The target is a GIY-YIG catalytic domain-containing protein from Trichocoleus sp. FACHB-591.

Target sequence: MHDRYSALIQPAKLWSRAEVLEHGSSVPKSAGIYAWYFRNVPSAIPTDDCLTCQGLTLLYAGISPSKPAGNRTLKERIRKHLTSNAYGSTLRLSLGCLLGEELGIELRRVGNSGTRLTFSATGEQKLNHWLDSNAFVTWMLHGAPWEVEPELLKTVSFPLNLDHNEHHPFQSKLATLRAEAKARARLLPVVPE

Starting minibinder sequence: QSAAAYREMYALIRAIVRGDDPEDDKAFMRALVRLSGFSESEYYYFYGIFQRAKRRYRRRRRR

Computed backbone of the complex, before any changes:
């Protein structure tokens, strides 16, 4: 296990959704790498090779900014995963698809045009409630996180990552699940946002 | 499948090409074809159309 990623794989603290979103939150407006741990792991996810910390399972990593010219920070990216929708966050898309039956939520075309795919306002709220109890984040600062993301994903198991994760046995299943949910959503009637 | 069903599929493909990238084109198109009531052989036909439409749209966006 690599010491250079200790903040991600042996974190001293894992922050809940409430702690991230509170006024004066400790999440930095800086470049870096973040990782997501989960209490209740969706049953379809293989966890045999997953790291655990404080009884929570490591499932997902991301970076901010995603490219050298980008200016998004850890704070902006982490908050987007916690407060946006399936259109704006692929983590939310994946979790909502995996939790569809458990939470009674479904990916739909929403709004006037039906271009965007979300779980609608009701479904996104159900996912927020699940995240409140189940999702915890950690991070490490890094000036050029795009340079180290591929190595991290090759050396540590992240079942919920697609890009740079083609070696992971769950990668194709997750990609298929998301593709099928999107196809089904495109054939269903548009619903209000 | 009727001529109307084919027209609806072409319209869906054009709309999808302009929108979200499905990440797994084969899985997406297999699901779309199956859910629309088309056969497996028709998957290969529509997959070809989908891939050509993506290339055409990407070229037009650069202009």
């Amino acid at each position: 296990m690599h010491d250079r990623y200790s903040a991600l794989i042996q974190p001293a603290k894992l922050w809940s959704r409430a702690e991230v979103l509170e006024h004066g939150s400790s999440v930095p407006k800086s470049a870096g790498i973040y990782a997501w741990y989960f209490r209740n792991v969706p049953s379809a996810i293989p966890t045999d090779d997953c790291l655990t910390c404080q009884g929570l399972t490591l499932l997902y990593a991301g970076i901010s900014p995603s490219k050298p010219a980008g200016n998004r920070t850890l704070k902006e990216r982490i908050r987007k995963h916690l407060t946006s929708n399936a259109y704006g966050s692929t983590l939310r898309l994946s979790l909502g698809c995996l939790l569809g039956e458990e939470l009674g939520i479904e990916l739909r075309r929403v709004g006037n045009s039906g271009t965007r795919l979300t779980f609608s306002a009701t479904g996104e709220q159900k996912l927020n409630h699940w995240l409140d109890s189940n999702a915890f984040v950690t991070w490490m600062l890094h000036g050029a996180p795009w340079e180290v993301e591929p190595e991290l994903l090759k050396t540590v198991s992240f079942p919920l990552n697609l890009d740079h994760n083609e070696h992971h046995p769950f990668q194709s299943k997750l990609a298929t699940l998301r593709a099928e949910a999107k196809a089904r959503a495109r054939l269903l009637p548009v619903v209000p946002e | 499948q009727s001529a109307a069903a084919y027209r609806e599929m072409y319209a869906l493909i054009r709309a999808i090409v302009r929108g979200d990238d499905p990440e797994d084109d084969k899985a997406f198109m297999r699901a779309l074809v199956r859910l629309s009531g088309f056969s497996e052989s028709e998957y290969y036909y529509f997959y070809g159309i989908f891939q050509r439409a993506k290339r055409r749209y990407r070229r037009r966006r650069r202009r």

All structures and binding outcomes described here are computed predictions, not measurements.

The first mutant has tryptophan in place of Asp21, in the loop after the binder's first helix, and tyrosine in place of Ser36, in its second helix. Asp21 makes a backbone hydrogen bond to the target's Lys182, while Ser36 only grazes the target's Leu187. The predicted verdict on the pair is greatly reduced binding, and the starting design remains the running best. The mutant cannot be placed reliably on the target, so its contacts are unknown. Either large aromatic ring may crowd a site that held a small polar residue.

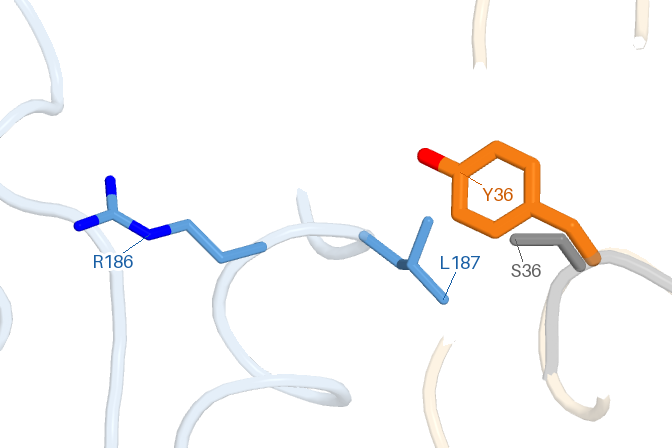
Tyrosine in place of Ser36, overlaid on the starting pose near target Arg186 and Leu187, with the old side chain gray, the new one orange and target residues blue. Only one of the repeated predictions is pictured each time, with dashes for its possible hydrogen bonds; the discussion ignores those that don't recur across predictions.

The second mutant has alanine in place of Leu12, in the first helix, and glutamine in place of Phe28, in the second. Leu12 lightly touches the target's Arg186 and Leu187, and Phe28 rests against its Lys182 and Ala183. In the model, this mutant looks like a worse binder than the running best. Ala12 retains only a faint contact with Arg186, while Gln28 lies against the target's Ala179 and hydrogen-bonds to Arg186. The binder's Asp21 gains a salt bridge to Lys182, but its Leu35 loses contact with Leu187. The new polar interactions probably fail to repay the nonpolar surface that the two swaps remove.

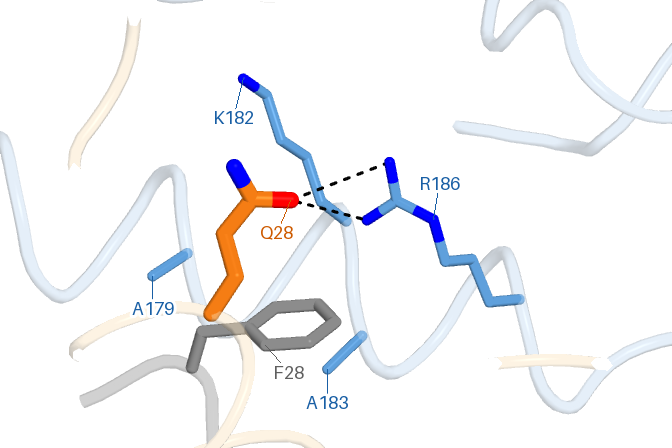
Glutamine in place of Phe28, with target Ala179, Lys182, Ala183 and Arg186.

The third mutant has tyrosine in place of Pro22, a binder loop residue that only just reaches the target's Lys182. Compared with the running best, this swap is predicted to enhance affinity, and it is carried forward. Tyr22 lies against Lys182 and forms a hydrogen bond with the target's Arg186. Tyrosine plausibly suits this spot because its ring can cover the aliphatic stem of a lysine while it also offers a polar partner to an arginine.

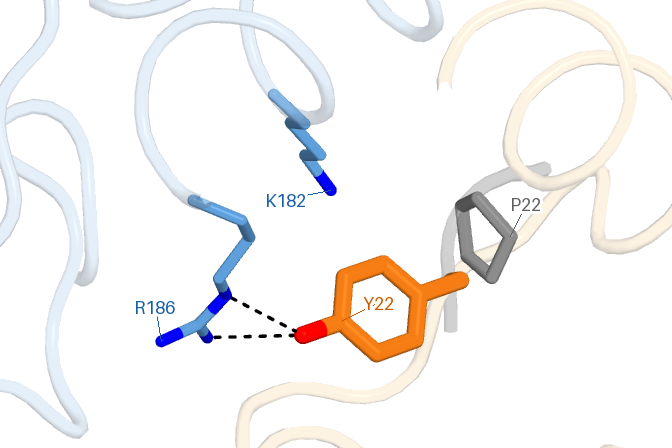
Tyrosine in place of Pro22, with target Lys182 and Arg186.

The fourth mutant has proline in place of Leu35, which sits in the binder's second helix against the target's Ala183, Arg184 and Leu187. The computed binding call is a large loss, and the swap is dropped. No dependable arrangement of the complex emerges. Proline lacks the backbone amide hydrogen needed for helical hydrogen bonding, so it probably distorts the helix as well as removing leucine's nonpolar reach.

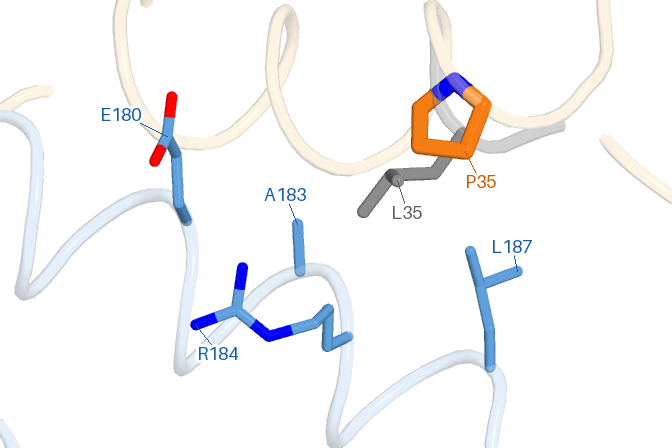
Proline in place of Leu35, overlaid on the earlier pose near target Glu180, Ala183, Arg184 and Leu187.

The fifth mutant has valine in place of Ala31 and phenylalanine in place of Leu32, both in the second helix. Ala31 contacts the target's Glu180, and Leu32 contacts its Ala183 and Leu187. The predicted outcome for engagement of the target is a loss, so neither swap is kept. Val31 now also reaches Ala183, and Phe32 also reaches Arg186. The binder's Glu23 and Ala27 pick up contacts with the target's Leu162 and Thr176, respectively. However, the binder's Arg34 loses its salt bridge to Glu180, and its Leu35 comes away from Ala183. The added bulk may shift a helix that already fits closely.

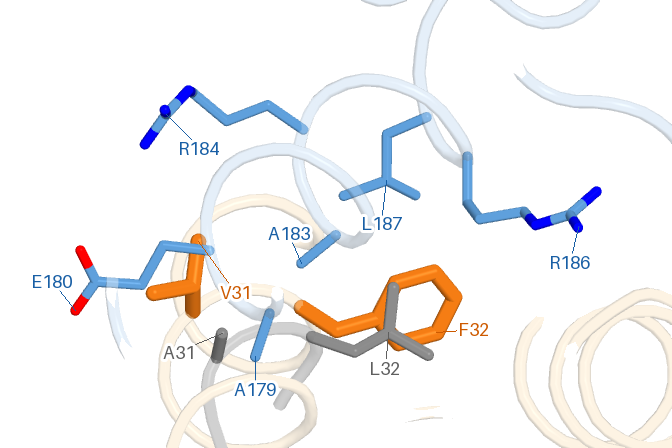
Valine in place of Ala31 and phenylalanine in place of Leu32, with target Ala179, Glu180, Ala183, Arg184, Arg186 and Leu187.

The sixth mutant has phenylalanine in place of Leu35, the second-helix residue that meets the target's Ala183, Arg184 and Leu187. The modeled verdict is essentially unchanged binding, and leucine stays. Phe35 keeps the contacts with Ala183 and Arg184 but exchanges Leu187 for the target's Glu180. Taken with the proline result, this suggests that the position accepts different large nonpolar side chains, provided they are compatible with a helix.

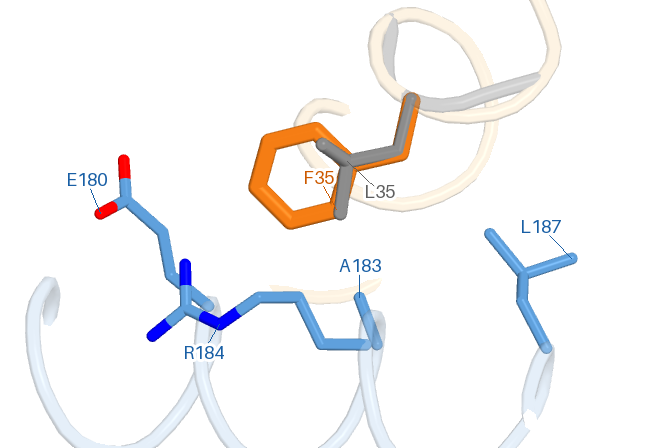
Phenylalanine in place of Leu35, with target Glu180, Ala183, Arg184 and Leu187.

The seventh mutant has leucine in place of Ala27, in the second helix, and glutamate in place of Arg56, in the third. Ala27 brushes the target's Ala179, while Arg56 has no lasting contact with the target. In the model, this mutant looks like a better binder than the running best, and both swaps are carried forward. Leu27 reaches the target's Ala175, although the binder's Tyr22 no longer lies against Lys182. Glu56 stays out of the interface. Leucine may help by extending the nonpolar contact along the target's helix, but glutamate could also contribute by making the binder less positive toward a site rich in basic residues.

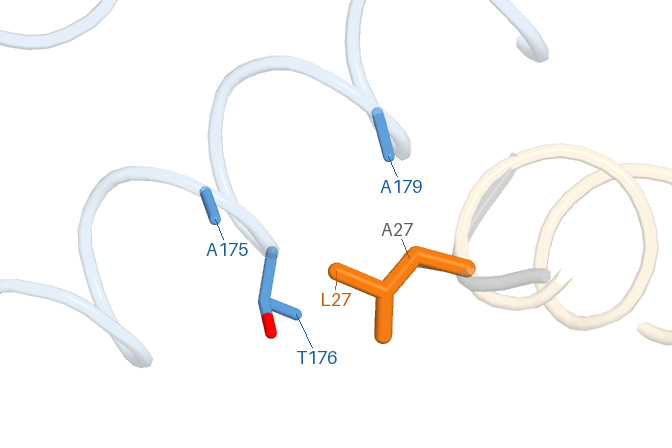
Leucine in place of Ala27, with target Ala175, Thr176 and Ala179.

The eighth mutant has tyrosine in place of the binder's Phe28, which in the running best contacts the target's Lys182, Ala183 and Arg186. This swap is predicted to reduce affinity sharply and is not kept. Tyr28 still meets Lys182 and Ala183 but loses Arg186, and the hydrogen bond from the binder's Tyr22 to Arg186 also disappears. Since the only addition is a hydroxyl group, the site probably has little room or little tolerance for a polar atom at the tip of the ring.

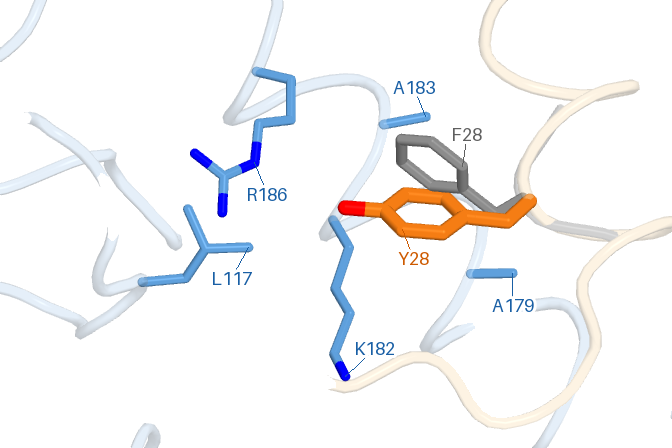
Tyrosine in place of Phe28, with target Leu117, Ala179, Lys182, Ala183 and Arg186.

The ninth mutant has leucine in place of the same Phe28, whose ring lies among the target's Lys182, Ala183 and Arg186. The computed binding call is a loss, though a smaller one than with tyrosine, and phenylalanine stays. Leu28 likewise keeps Lys182 and Ala183 but loses Arg186, and the binder's Tyr22 again gives up its hydrogen bond. Nonpolar character alone therefore seems insufficient. The glutamine, tyrosine and leucine mutants are all consistent with a site that prefers a flat, wholly nonpolar ring.

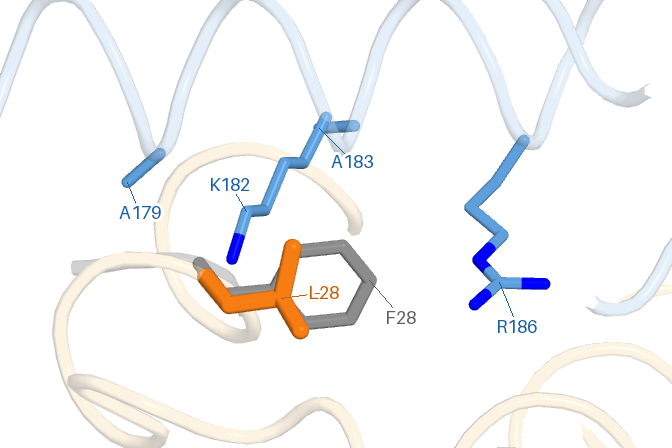
Leucine in place of Phe28, with target Ala179, Lys182, Ala183 and Arg186.

The tenth mutant has glutamate in place of the binder's loop residue Asp20 and phenylalanine in place of its Ala31. Asp20 rests against the target's Tyr87, and Ala31 against its Glu180. Engagement of the target is predicted to suffer, and the running best is unchanged. Glu20 finds no stable contact, whereas Phe31 spreads over the target's Thr176, Ala179 and Glu180. The binder's Tyr22 loses its hydrogen bond to Arg186. As in the valine mutant, more bulk at position 31 may disturb the fit, although the lost Tyr87 contact could also be responsible.

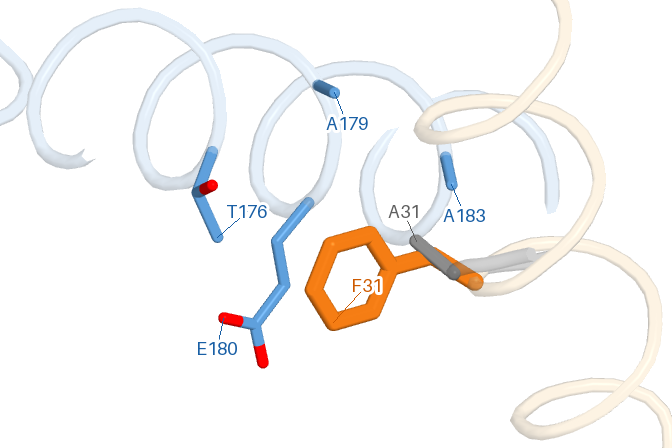
Phenylalanine in place of Ala31, with target Thr176, Ala179, Glu180 and Ala183.

The eleventh mutant has tyrosine in place of Leu27 and phenylalanine in place of Leu32, both in the binder's second helix. Leu27 contacts the target's Ala175, and Leu32 its Ala183 and Leu187. The predicted verdict is greatly reduced binding, and both leucines stay. Tyr27 touches Ala175 and the adjacent Thr176, while Phe32 keeps the same partners as leucine. These contacts do not explain the drop. Rigid rings may fit less well here than leucines, and Phe32 features in the fifth mutant too, but neither swap is tested alone.

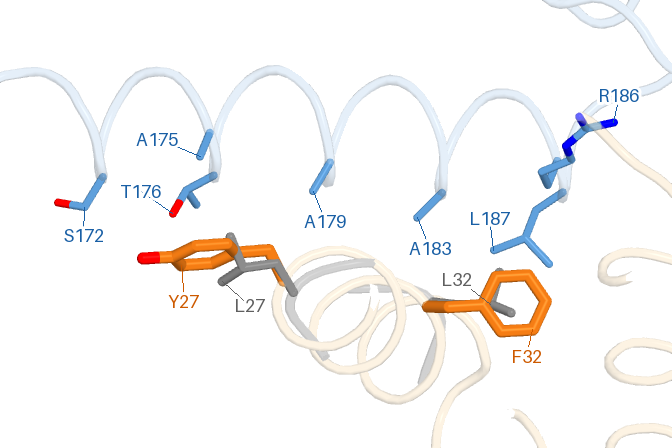
Tyrosine in place of Leu27 and phenylalanine in place of Leu32, with target Ser172, Ala175, Thr176, Ala179, Ala183, Arg186 and Leu187.

The twelfth mutant has alanine in place of Gly19, at the end of the first helix, and alanine in place of Ser36, in the second. Gly19 skims the target's Thr115 and Arg186, and Ser36 skims its Leu187. In the model, this mutant looks like a better binder than the running best, and both swaps are carried forward. Ala19 makes the same light contacts as glycine, while Ala36 settles against Leu187. A small nonpolar side chain probably suits that leucine better than a hydroxyl does. Alanine also favors helix formation more than glycine or serine, so either swap may contribute.

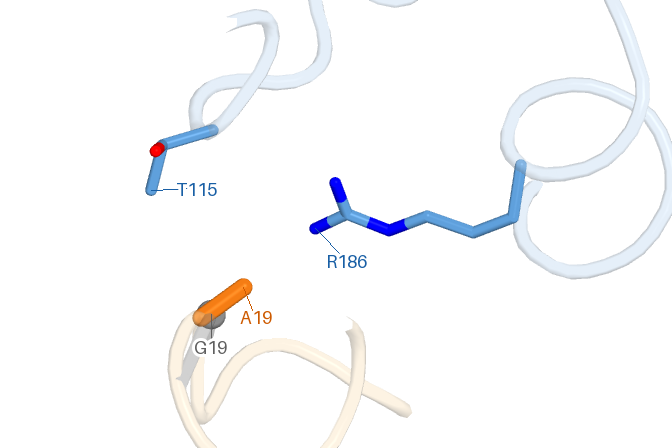
Alanine in place of Gly19, with target Thr115 and Arg186.

The thirteenth mutant has aspartate in place of Glu23 and asparagine in place of Asp24, both in the binder's loop. Glu23 lies against the target's Arg178, Ala179 and Lys182 and forms salt bridges with both basic residues, whereas Asp24 makes no persistent contact. The pair is predicted to preserve affinity, and it is not adopted. The shorter Asp23 keeps the salt bridges but fits closely only against Lys182, and Asn24 remains free of the target. The negative charge at position 23 thus appears to matter more than side-chain length.

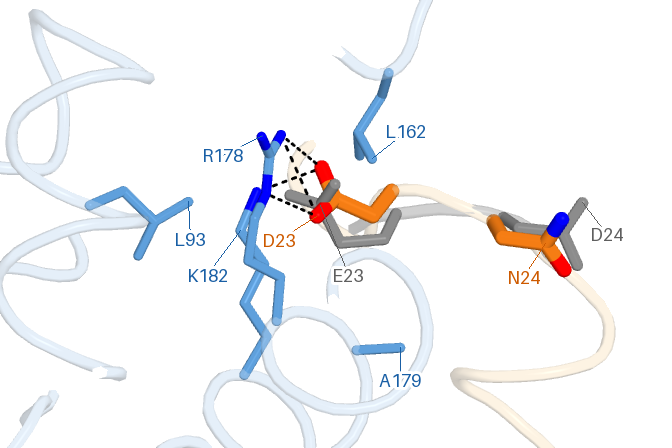
Aspartate in place of Glu23 and asparagine in place of Asp24, with target Leu93, Leu162, Arg178, Ala179 and Lys182.

The fourteenth mutant has phenylalanine in place of Met9 and alanine in place of Ile16, both in the first helix. Met9 does not engage the target, while Ile16 leans on its Arg186. The computed binding call is no appreciable change, so the running best stands. Phe9 is also uninvolved, and Ala16 has only a glancing contact with Arg186. Meanwhile, the binder's Asp21 gains a salt bridge to Arg186 and a backbone hydrogen bond to the target's Lys182. These may offset the loss of the isoleucine contact.

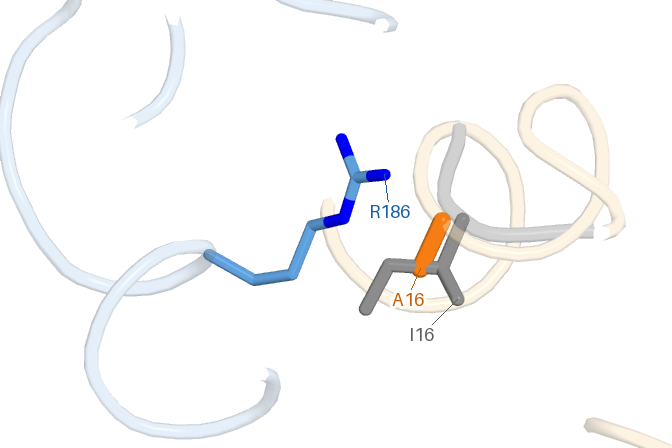
Alanine in place of Ile16, with target Arg186.

The fifteenth mutant has leucine in place of Asp21 and phenylalanine in place of Glu23, in the binder's loop. Asp21 forms a salt bridge with the target's Lys182, and Glu23 pairs with both Lys182 and Arg178 while touching Ala179. The predicted outcome for engagement of the target is a large loss, and the swaps are dropped. The model yields no trustworthy bound position. Removing both carboxylates probably deprives this basic patch of the charged partners that help anchor the loop.

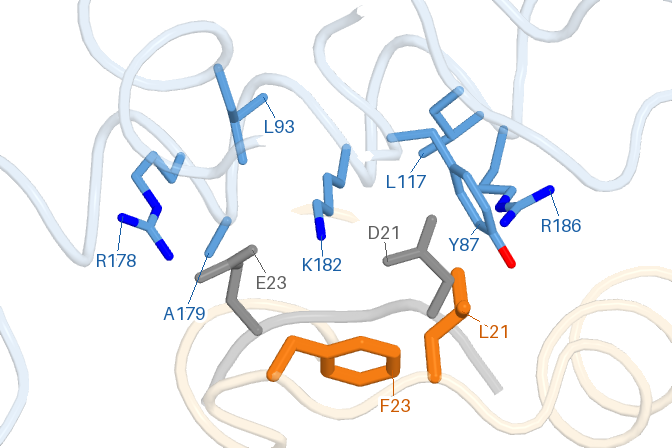
Leucine in place of Asp21 and phenylalanine in place of Glu23, overlaid on the earlier pose near target Tyr87, Leu93, Leu117, Arg178, Ala179, Lys182 and Arg186.

The best design overall is the twelfth mutant, which differs from the start by Ala19, Tyr22, Leu27, Ala36 and Glu56. It is predicted to bind far better than the starting design, and its interface is modeled with confidence.

Final minibinder sequence: QSAAAYREMYALIRAIVRADDYEDDKLFMRALVRLAGFSESEYYYFYGIFQRAKREYRRRRRR

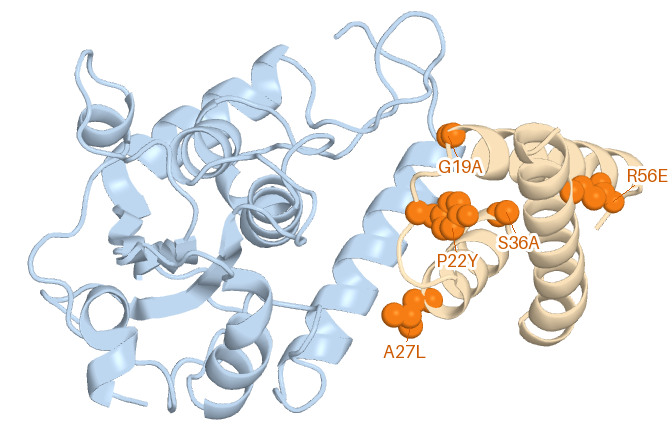
The whole final complex, with the target pale blue, the binder pale orange and the side chains that differ from the start as orange spheres.

The predictions favor a binder that covers the target's helical stretch from Ala175 to Leu187 with nonpolar side chains and meets its charged residues with opposite charges. The binder's second helix carries most of this interface. Phenylalanine at position 28, against the target's Lys182 and Ala183, is the clearest preference. Around it, the favored set is leucine at 27 for the target's Ala175, alanine at 31 for Glu180, leucine at 32 for Ala183 and Leu187, leucine or phenylalanine at 35 for Ala183 and Arg184, and alanine at 36 for Leu187. The binder's Arg34 supplies a salt bridge to Glu180. From its first helix, Leu12 contacts the target's Arg186 and Leu187, and Ile16, which appears replaceable, contacts Arg186.

In the binder's loop, the predictions favor Asp21 and either acidic residue at 23, facing the target's Lys182 and Arg178. They also favor tyrosine over proline at 22, although its contacts are not among the firm ones in the final complex. They disfavor proline at 35, tyrosine or leucine at 28, and making both of those acidic loop positions nonpolar. Larger side chains at 31, 32 and 36 and tyrosine at 27 also warrant caution, though that evidence comes only from paired swaps.